Mutating a nanobody against an unannotated Actinomycetota protein

Our target was an unannotated protein from Actinomycetota: MRIDWDTVPEAPGMRPGAVRQWVAGEQVSLTRVVTRPDAVFDGRLHHHPHEQWLVMLAGELRLEIDGERFDVTTGDLVLFQPHTVHGAVGVGSEGAEYYEWFAPARYDGLPGYVGRSPPTWKERA

Our starting binder was this nanobody: QVQLVESGGGLVQAGGSLRLSCVVSGSVSNVFAIGWYRQAPGKQRELVAAIYSLNLISYVDSVKGRFTISKDNAKKTVYLQMNSLKPEDTADYFCNLRLAFRPGGEVWGQGTQVTVSS

A model of the two together, with the target as the first chain:
């Protein structure tokens, strides 16, 4: 089936200046994330049991994975192995848009979810 | 092919107002951002205001509260309403459109001059 993004509810992203949409199939869930250039990053990282993928659609995003920071831009593809400590730590001057997807499916961003949130947050330093 | 045509620039006294228009022509899909940049003589081009996907809006600090970006999807037009203009707003103003899914998917207009006299 074709997904119509106009029918998908918008939700706040993980930080001020980011917005996301969340869809889930039976085995995989996907988020579309848009982040403006002046979004505020607190540097917090997390891990979860889900395998996570990210593909950059536009702009630039700075990631940290296992203590290493790098920038990704349009067309770049990233794998977050299960339980890997990671997070977005910055955005380029042009903003960013990207898809992320999770296996098994993550439901904690969908309306009506009442379960436990999967991310375990890490303190900086 | 996507083309951007700006209009609405001119000469105005400090404290005055102008509205810039940017008409988007051609086939457009997967727009990530559309907005306005400006460049004053001897300075680097800077973002003024942009509308991103999911209707996020960003402004440079120096124009917050004075400028408003908006769009009319039916007219394929993006506007910059500039109020309480100051001499430091004098610059060439450029419409810019950026596409998702394509590295380097960026389009610039020809620019429109705004001159604010004291």
């Amino acid at each position: 089936m074709r997904i119509d993004w106009d029918t998908v509810p918008e939700a706040p992203g993980m930080r001020p200046g980011a917005v996301r949409q969340w869809v889930a199939g039976e085995q995989v869930s996907l988020t579309r994330v848009v982040t403006r250039p002046d979004a505020v990053f607190d540097g917090r990282l997390h891990h979860h049991p889900h395998e996570q993928w990210l593909v950059m659609l536009a702009g630039e995003l700075r990631l940290e994975i296992d203590g290493e920071r790098f920038d990704v831009t349009t067309g770049d593809l990233v794998l977050f192995q299960p339980h890997t400590v990671h997070g977005a730590v910055g955005v380029g001057s042009e903003g960013a848009e990207y898809y992320e997807w999770f296996a098994p499916a993550r439901y904690d961003g969908l309306p009506g979810y009442v379960g436990r949130s999967p991310p375990t947050w890490k303190e900086r330093a | 092919q996507v083309q951007l045509v700006e209009s609405g620039g001119g000469l105005v006294q400090a404290g005055g107002s102008l509205r810039l228009s940017c008409v988007v022509s051609g086939s457009v899909s997967n727009v990530f951002a559309i907005g306005w940049y400006r460049q004053a003589p001897g300075k680097q081009r800077e973002l003024v205001a942009a509308i991103y996907s999911l209707n996020l809006i960003s402004y440079v600090d120096s124009v917050k509260g004075r400028f408003t970006i908006s769009k009319d999807n039916a007219k394929k037009t993006v506007y910059l309403q500039m109020n309480s203009l100051k001499p430091e707003d004098t610059a060439d103003y450029f419409c810019n459109l950026r596409l998702a899914f394509r590295p380097g998917g960026e389009v610039w207009g020809q620019g429109t001059q705004v001159t604010v006299s004291s």

Nobody measured binding here; every structure and outcome is a computed prediction.

We began with L54Y, in the binder's CDR2, where Leu54 lay against the target's Glu10, Val19, Gln21, Arg32 and Val34. This mutation was predicted to yield a far looser binder. The mutant could not be placed reliably, perhaps because a tyrosine ring was too large for the site.

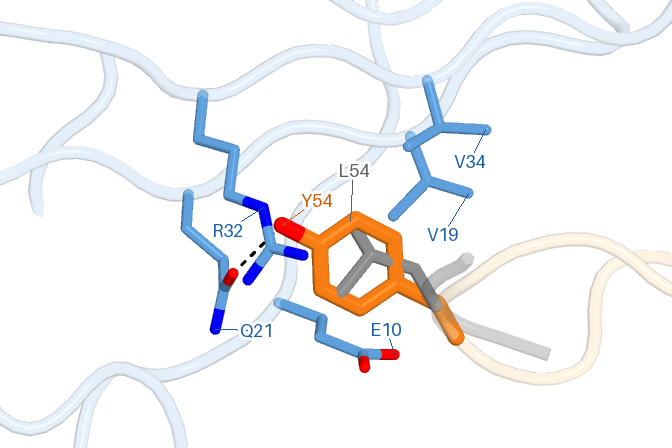
L54Y, with the old side chain gray, the new one orange, and target residues Glu10, Val19, Gln21, Arg32 and Val34 blue. Only one of the repeated predictions is pictured each time, with dashes for its possible hydrogen bonds; the text goes by what most predictions agree on, which may be fewer bonds.

Next came F101W, in CDR3. Phe101 rested on the target's Leu57, and their backbones shared a hydrogen bond. For this mutant, predicted association was favored over the starting design, making it the current lead. Trp101 kept both interactions and also reached the target's Tyr99, so the larger ring probably buried more hydrophobic surface.

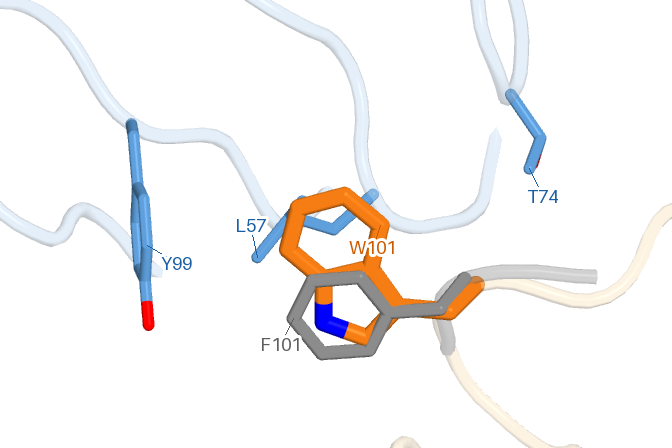
F101W beside target residues Leu57, Thr74 and Tyr99.

L56Y changed a CDR2 leucine that touched the target's Val19 and Val34. Computed binding deteriorated sharply. No dependable pose emerged, suggesting that a rigid ring fitted these valines less well than leucine did.

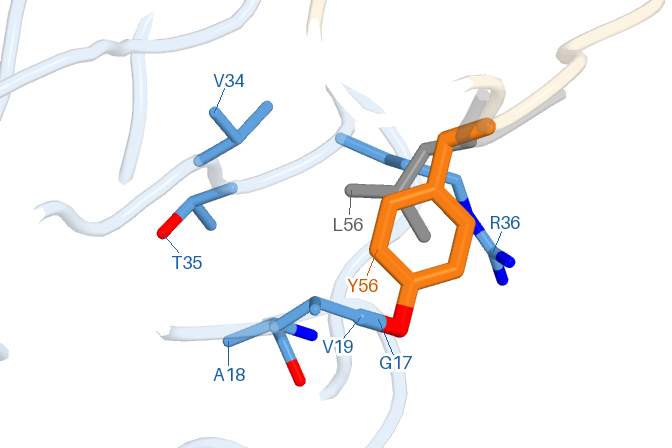
L56Y with target residues including Val19 and Val34.

F32I took us to CDR1, where Phe32 covered the target's Ala58 and the stretch from Glu94 to Glu97. When it was introduced into the current lead, modelled binding was greatly weakened. The mutant's placement was uncertain; a branched isoleucine probably could not cover that surface as a flat ring did.

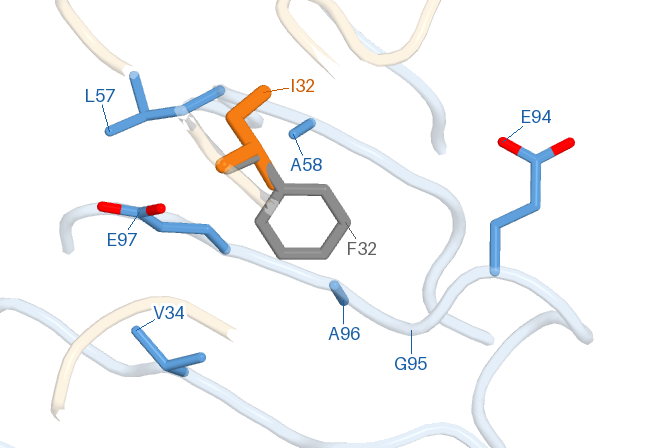
F32I, laid onto the earlier pose, near target residues Ala58 and Glu94 to Glu97.

A100W enlarged a CDR3 alanine that sat against the target's Leu57. The prediction was a much looser binder, with no trustworthy pose. Presumably there was too little room for tryptophan here, even though the neighboring position had welcomed it.

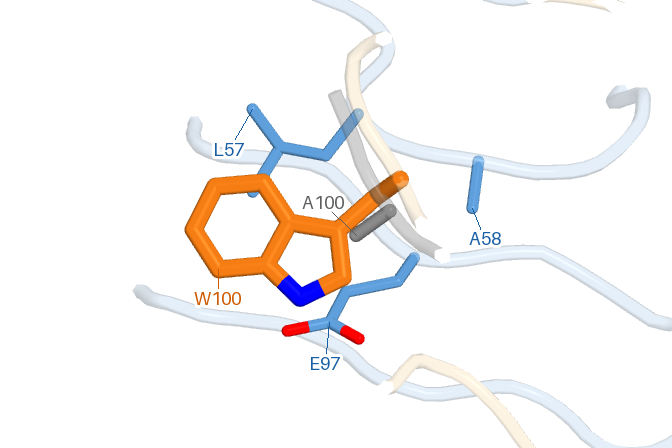
A100W beside target residues Leu57, Ala58 and Glu97.

L54R returned to the leucine lying among the target's Glu10, Val19, Gln21, Arg32 and Val34. Predicted association was strongly disfavored relative to the current lead, and no reliable contacts could be read. Arginine might have paired with Glu10, but its length and charge likely suited neither the valines nor Arg32.

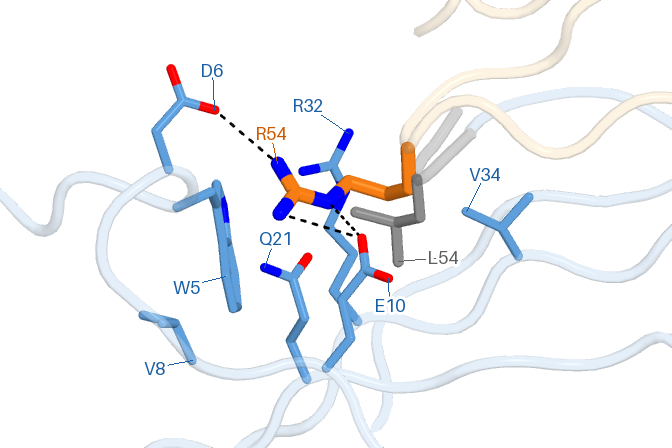
L54R with target residues including Asp6, Glu10 and Arg32.

L54S put a small polar residue in place of that same leucine, with its contacts from Glu10 to Val34 on the target. Modelled binding deteriorated severely, leaving no convincing pose. With tyrosine and arginine also disfavored, the site seemed to prefer a medium-sized hydrophobic side chain.

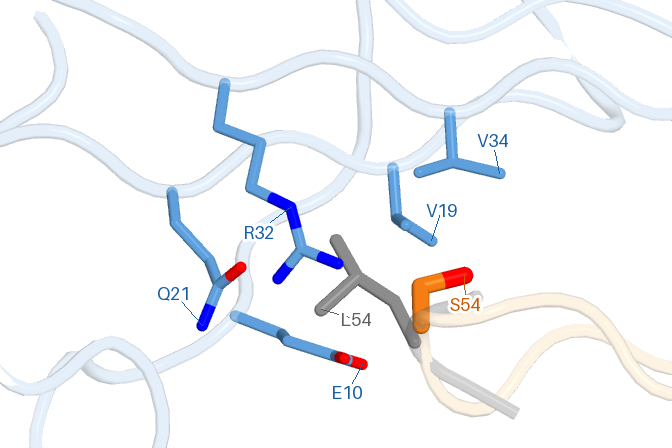
L54S among target residues Glu10, Val19, Gln21, Arg32 and Val34.

I57T altered a CDR2 isoleucine that only grazed the target's Arg36. Predicted binding was left essentially unchanged, and the mutation was not kept. Thr57 grazed Arg36 too. The binder's Leu54 and Leu56 gained contacts with the target's Arg20 and Thr35, respectively, while its Ser58 let go of Arg36 and Asp38, changes that may have cancelled out.

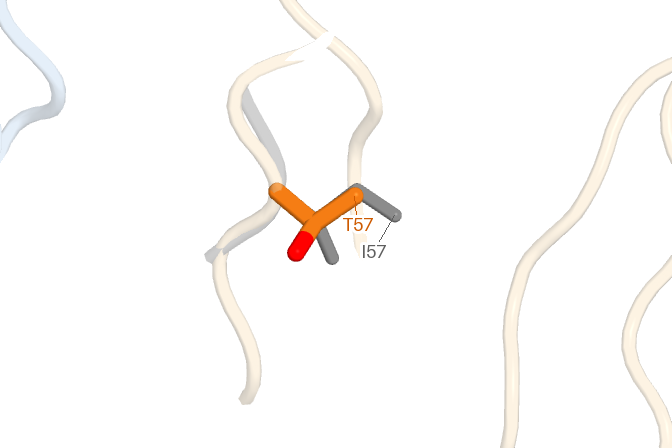
I57T, with no target residue near enough to draw.

S53G removed a CDR2 side chain that touched the target's Val34 and hydrogen-bonded to its Glu97. This was predicted to yield a tighter binder, which became the current lead. Gly53 merely brushed the target, but in CDR1 Asn30 now met the target's Trp5, Val31 made a backbone hydrogen bond to its Arg32, and Phe32 reached its Val34. Meanwhile Phe32 lost the target's Glu94, and Leu54 lost Val19 and Gln21. Glycine's small size and flexibility may have let the loops settle more comfortably.

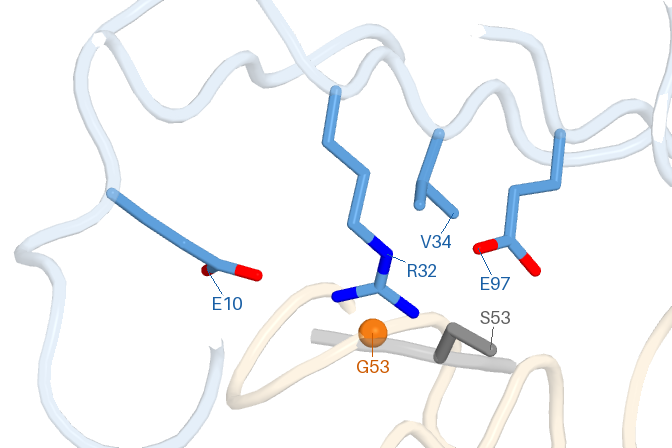
S53G beside target residues Glu10, Arg32, Val34 and Glu97.

L56I swapped in an isomer of the leucine that now touched the target's Gly17, Val19, Thr35 and Arg36. For this mutant, computed association was heavily disfavored, and its position was unresolved. Hydrophobicity alone was apparently not enough; branching next to the backbone may have spoiled the fit.

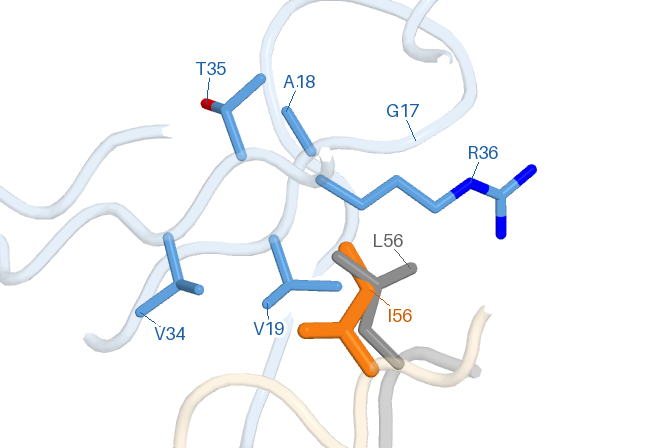
L56I with target residues including Gly17, Val19, Thr35 and Arg36.

S58L replaced a CDR2 serine that leaned on the target's Arg36 and hydrogen-bonded to its Asp38. Predicted binding remained comparable, so serine stayed. Leu58 rested on the target's Pro37 instead, and several contacts shifted elsewhere. New hydrophobic packing plausibly offset the lost hydrogen bond.

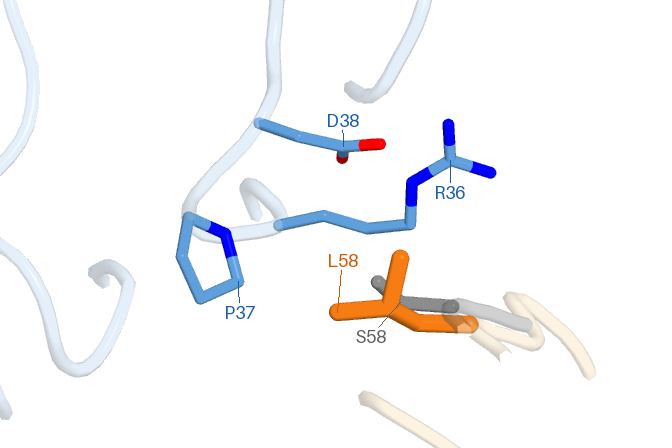
S58L beside target residues Arg36, Pro37 and Asp38.

R102I changed a CDR3 arginine that had no consistent contact with the target. When it was introduced, modelled binding improved, and this mutant became the current lead. Ile102 only skimmed the target's Thr74, but the neighboring Pro103 now settled against that threonine. The binder's Phe32 regained the target's Glu94 and its Leu56 regained Val34, while the CDR1 contacts acquired with S53G disappeared. The benefit was probably indirect, through the way the loop sat.

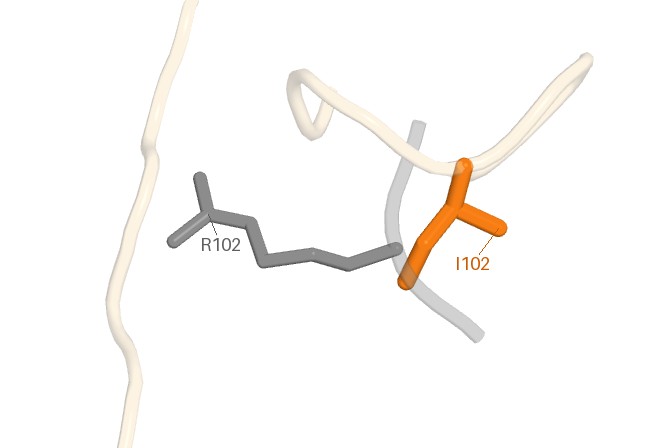
R102I, with the old binder laid onto the new pose and no target residue near enough to draw.

Y52R replaced a CDR2 tyrosine lying on the target's Arg36 and Pro37. It was predicted to yield a far looser binder. No credible pose was found, likely because the mutation both removed a ring from the proline and brought a positive charge toward Arg36.

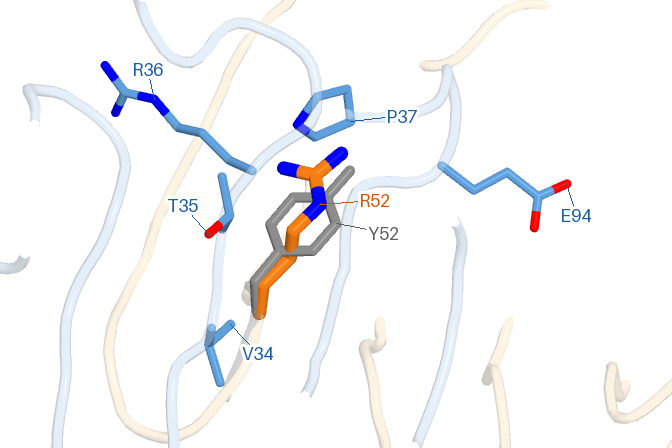
Y52R, laid onto the earlier pose, near target residues Arg36, Pro37 and Glu94.

L99Y changed a CDR3 leucine in glancing contact with the target's Ala58. Computed association was on par with the current lead, which was retained. The new tyrosine hardly touched Ala58 either, suggesting that this side chain contributed little.

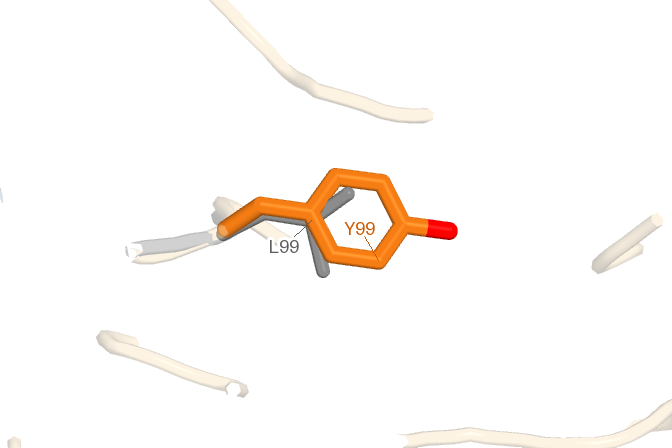
L99Y, with no target residue within drawing range.

L56W revisited Leu56, by now nestled against the target's Gly17, Val19, Val34, Thr35 and Arg36. Predicted binding deteriorated drastically. The mutant had no well-defined pose, and the bulky indole probably overfilled the space.

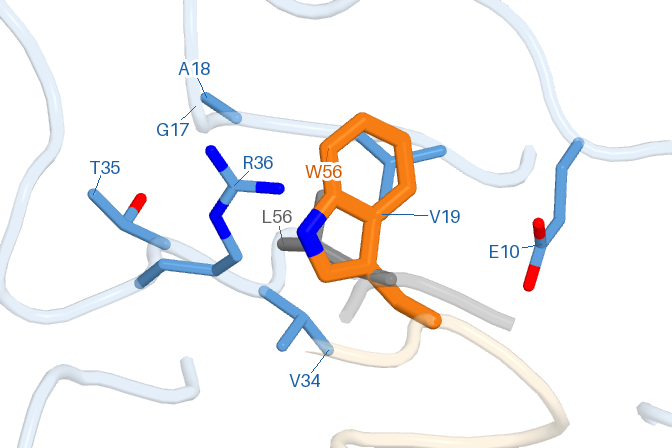
L56W with target residues including Gly17, Val19, Val34 and Arg36.

L56K put a lysine in place of the same leucine, amid the same target residues. With it, modelled binding was greatly weakened and the placement became unreliable. A positive charge was presumably unwelcome beside the target's valines and Arg36. Taken together, the mutants here pointed to a need for both leucine's shape and its nonpolar character.

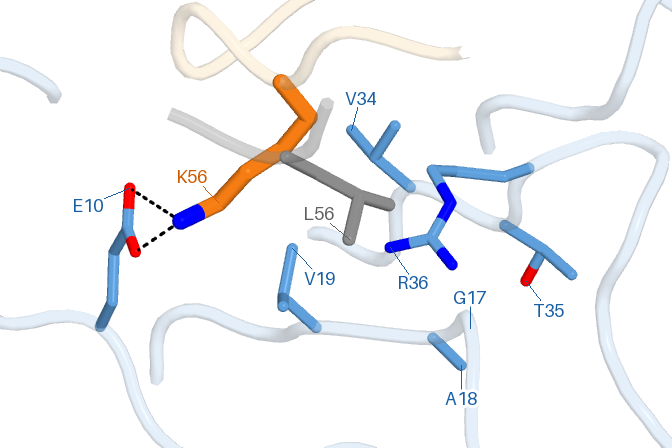
L56K with target residues including Val19, Val34 and Arg36.

F32I then came up again, this time in the current lead, where Phe32 covered the target's Ala58 and Glu94 to Glu97. The prediction was once more a far looser binder with no dependable pose. The intervening mutations had apparently not relieved the need for the ring.

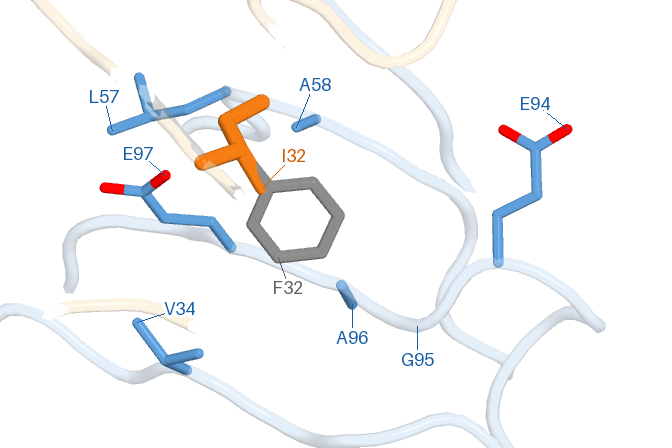
F32I, laid onto the current lead's pose, near target residues Ala58 and Glu94 to Glu97.

I102Y replaced the CDR3 isoleucine that skimmed the target's Thr74. Predicted association was disfavored relative to the current lead. Tyr102 also scarcely met Thr74, and the binder's Pro103 lost its contact there, although its Val31 regained the backbone hydrogen bond to the target's Arg32. Tyrosine, like arginine, may have seated the loop less well than the more compact isoleucine.

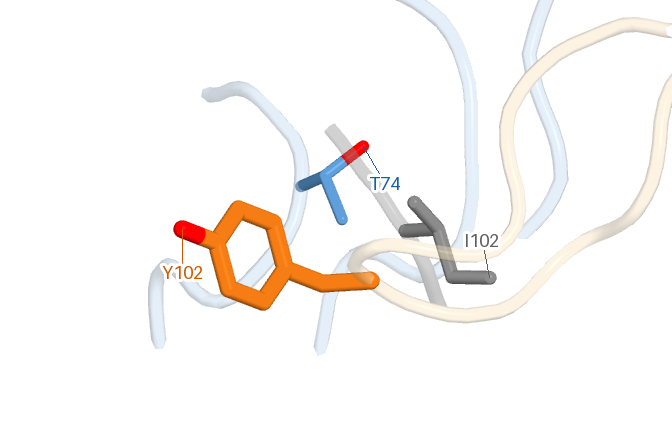
I102Y beside target residue Thr74.

The best design overall carried S53G/F101W/R102I: QVQLVESGGGLVQAGGSLRLSCVVSGSVSNVFAIGWYRQAPGKQRELVAAIYGLNLISYVDSVKGRFTISKDNAKKTVYLQMNSLKPEDTADYFCNLRLAWIPGGEVWGQGTQVTVSS

It was predicted to bind far better than the starting nanobody, with moderate confidence in the modelled interface.

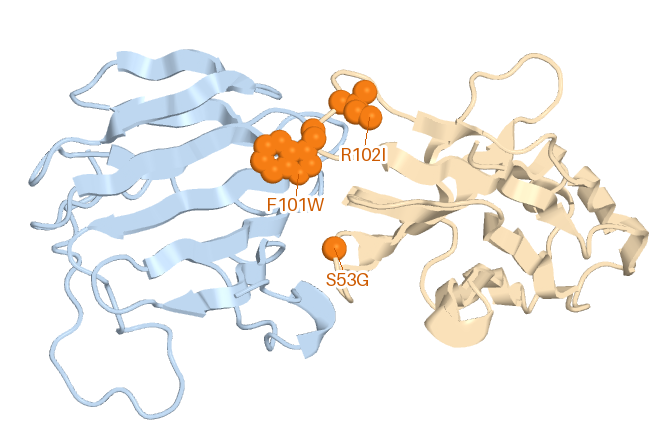
The whole final complex, with the target pale blue, the binder pale orange and the side chains that differ from the start as orange spheres.

So what did this target want? The predictions favored aromatic rings at three binder positions: Phe32 over the target's Ala58 and Glu94 to Glu97, Tyr52 on its Arg36 and Pro37, and Trp101 against its Leu57 and Tyr99, with a backbone hydrogen bond to Leu57. They favored leucine at binder positions 54, by the target's Glu10 and Gln21, and 56, by its Val19 and Val34. They also preferred small residues at 53 and 100, and isoleucine at 102. The binder's Arg98 formed a salt bridge with the target's Glu94, though no mutant tested its worth, while binder positions 57, 58 and 99 each tolerated the substitution tried. What the predictions argued against was removing the rings at 32 or 52, crowding position 100, placing tyrosine at 102, or changing the size, shape or charge of the two CDR2 leucines.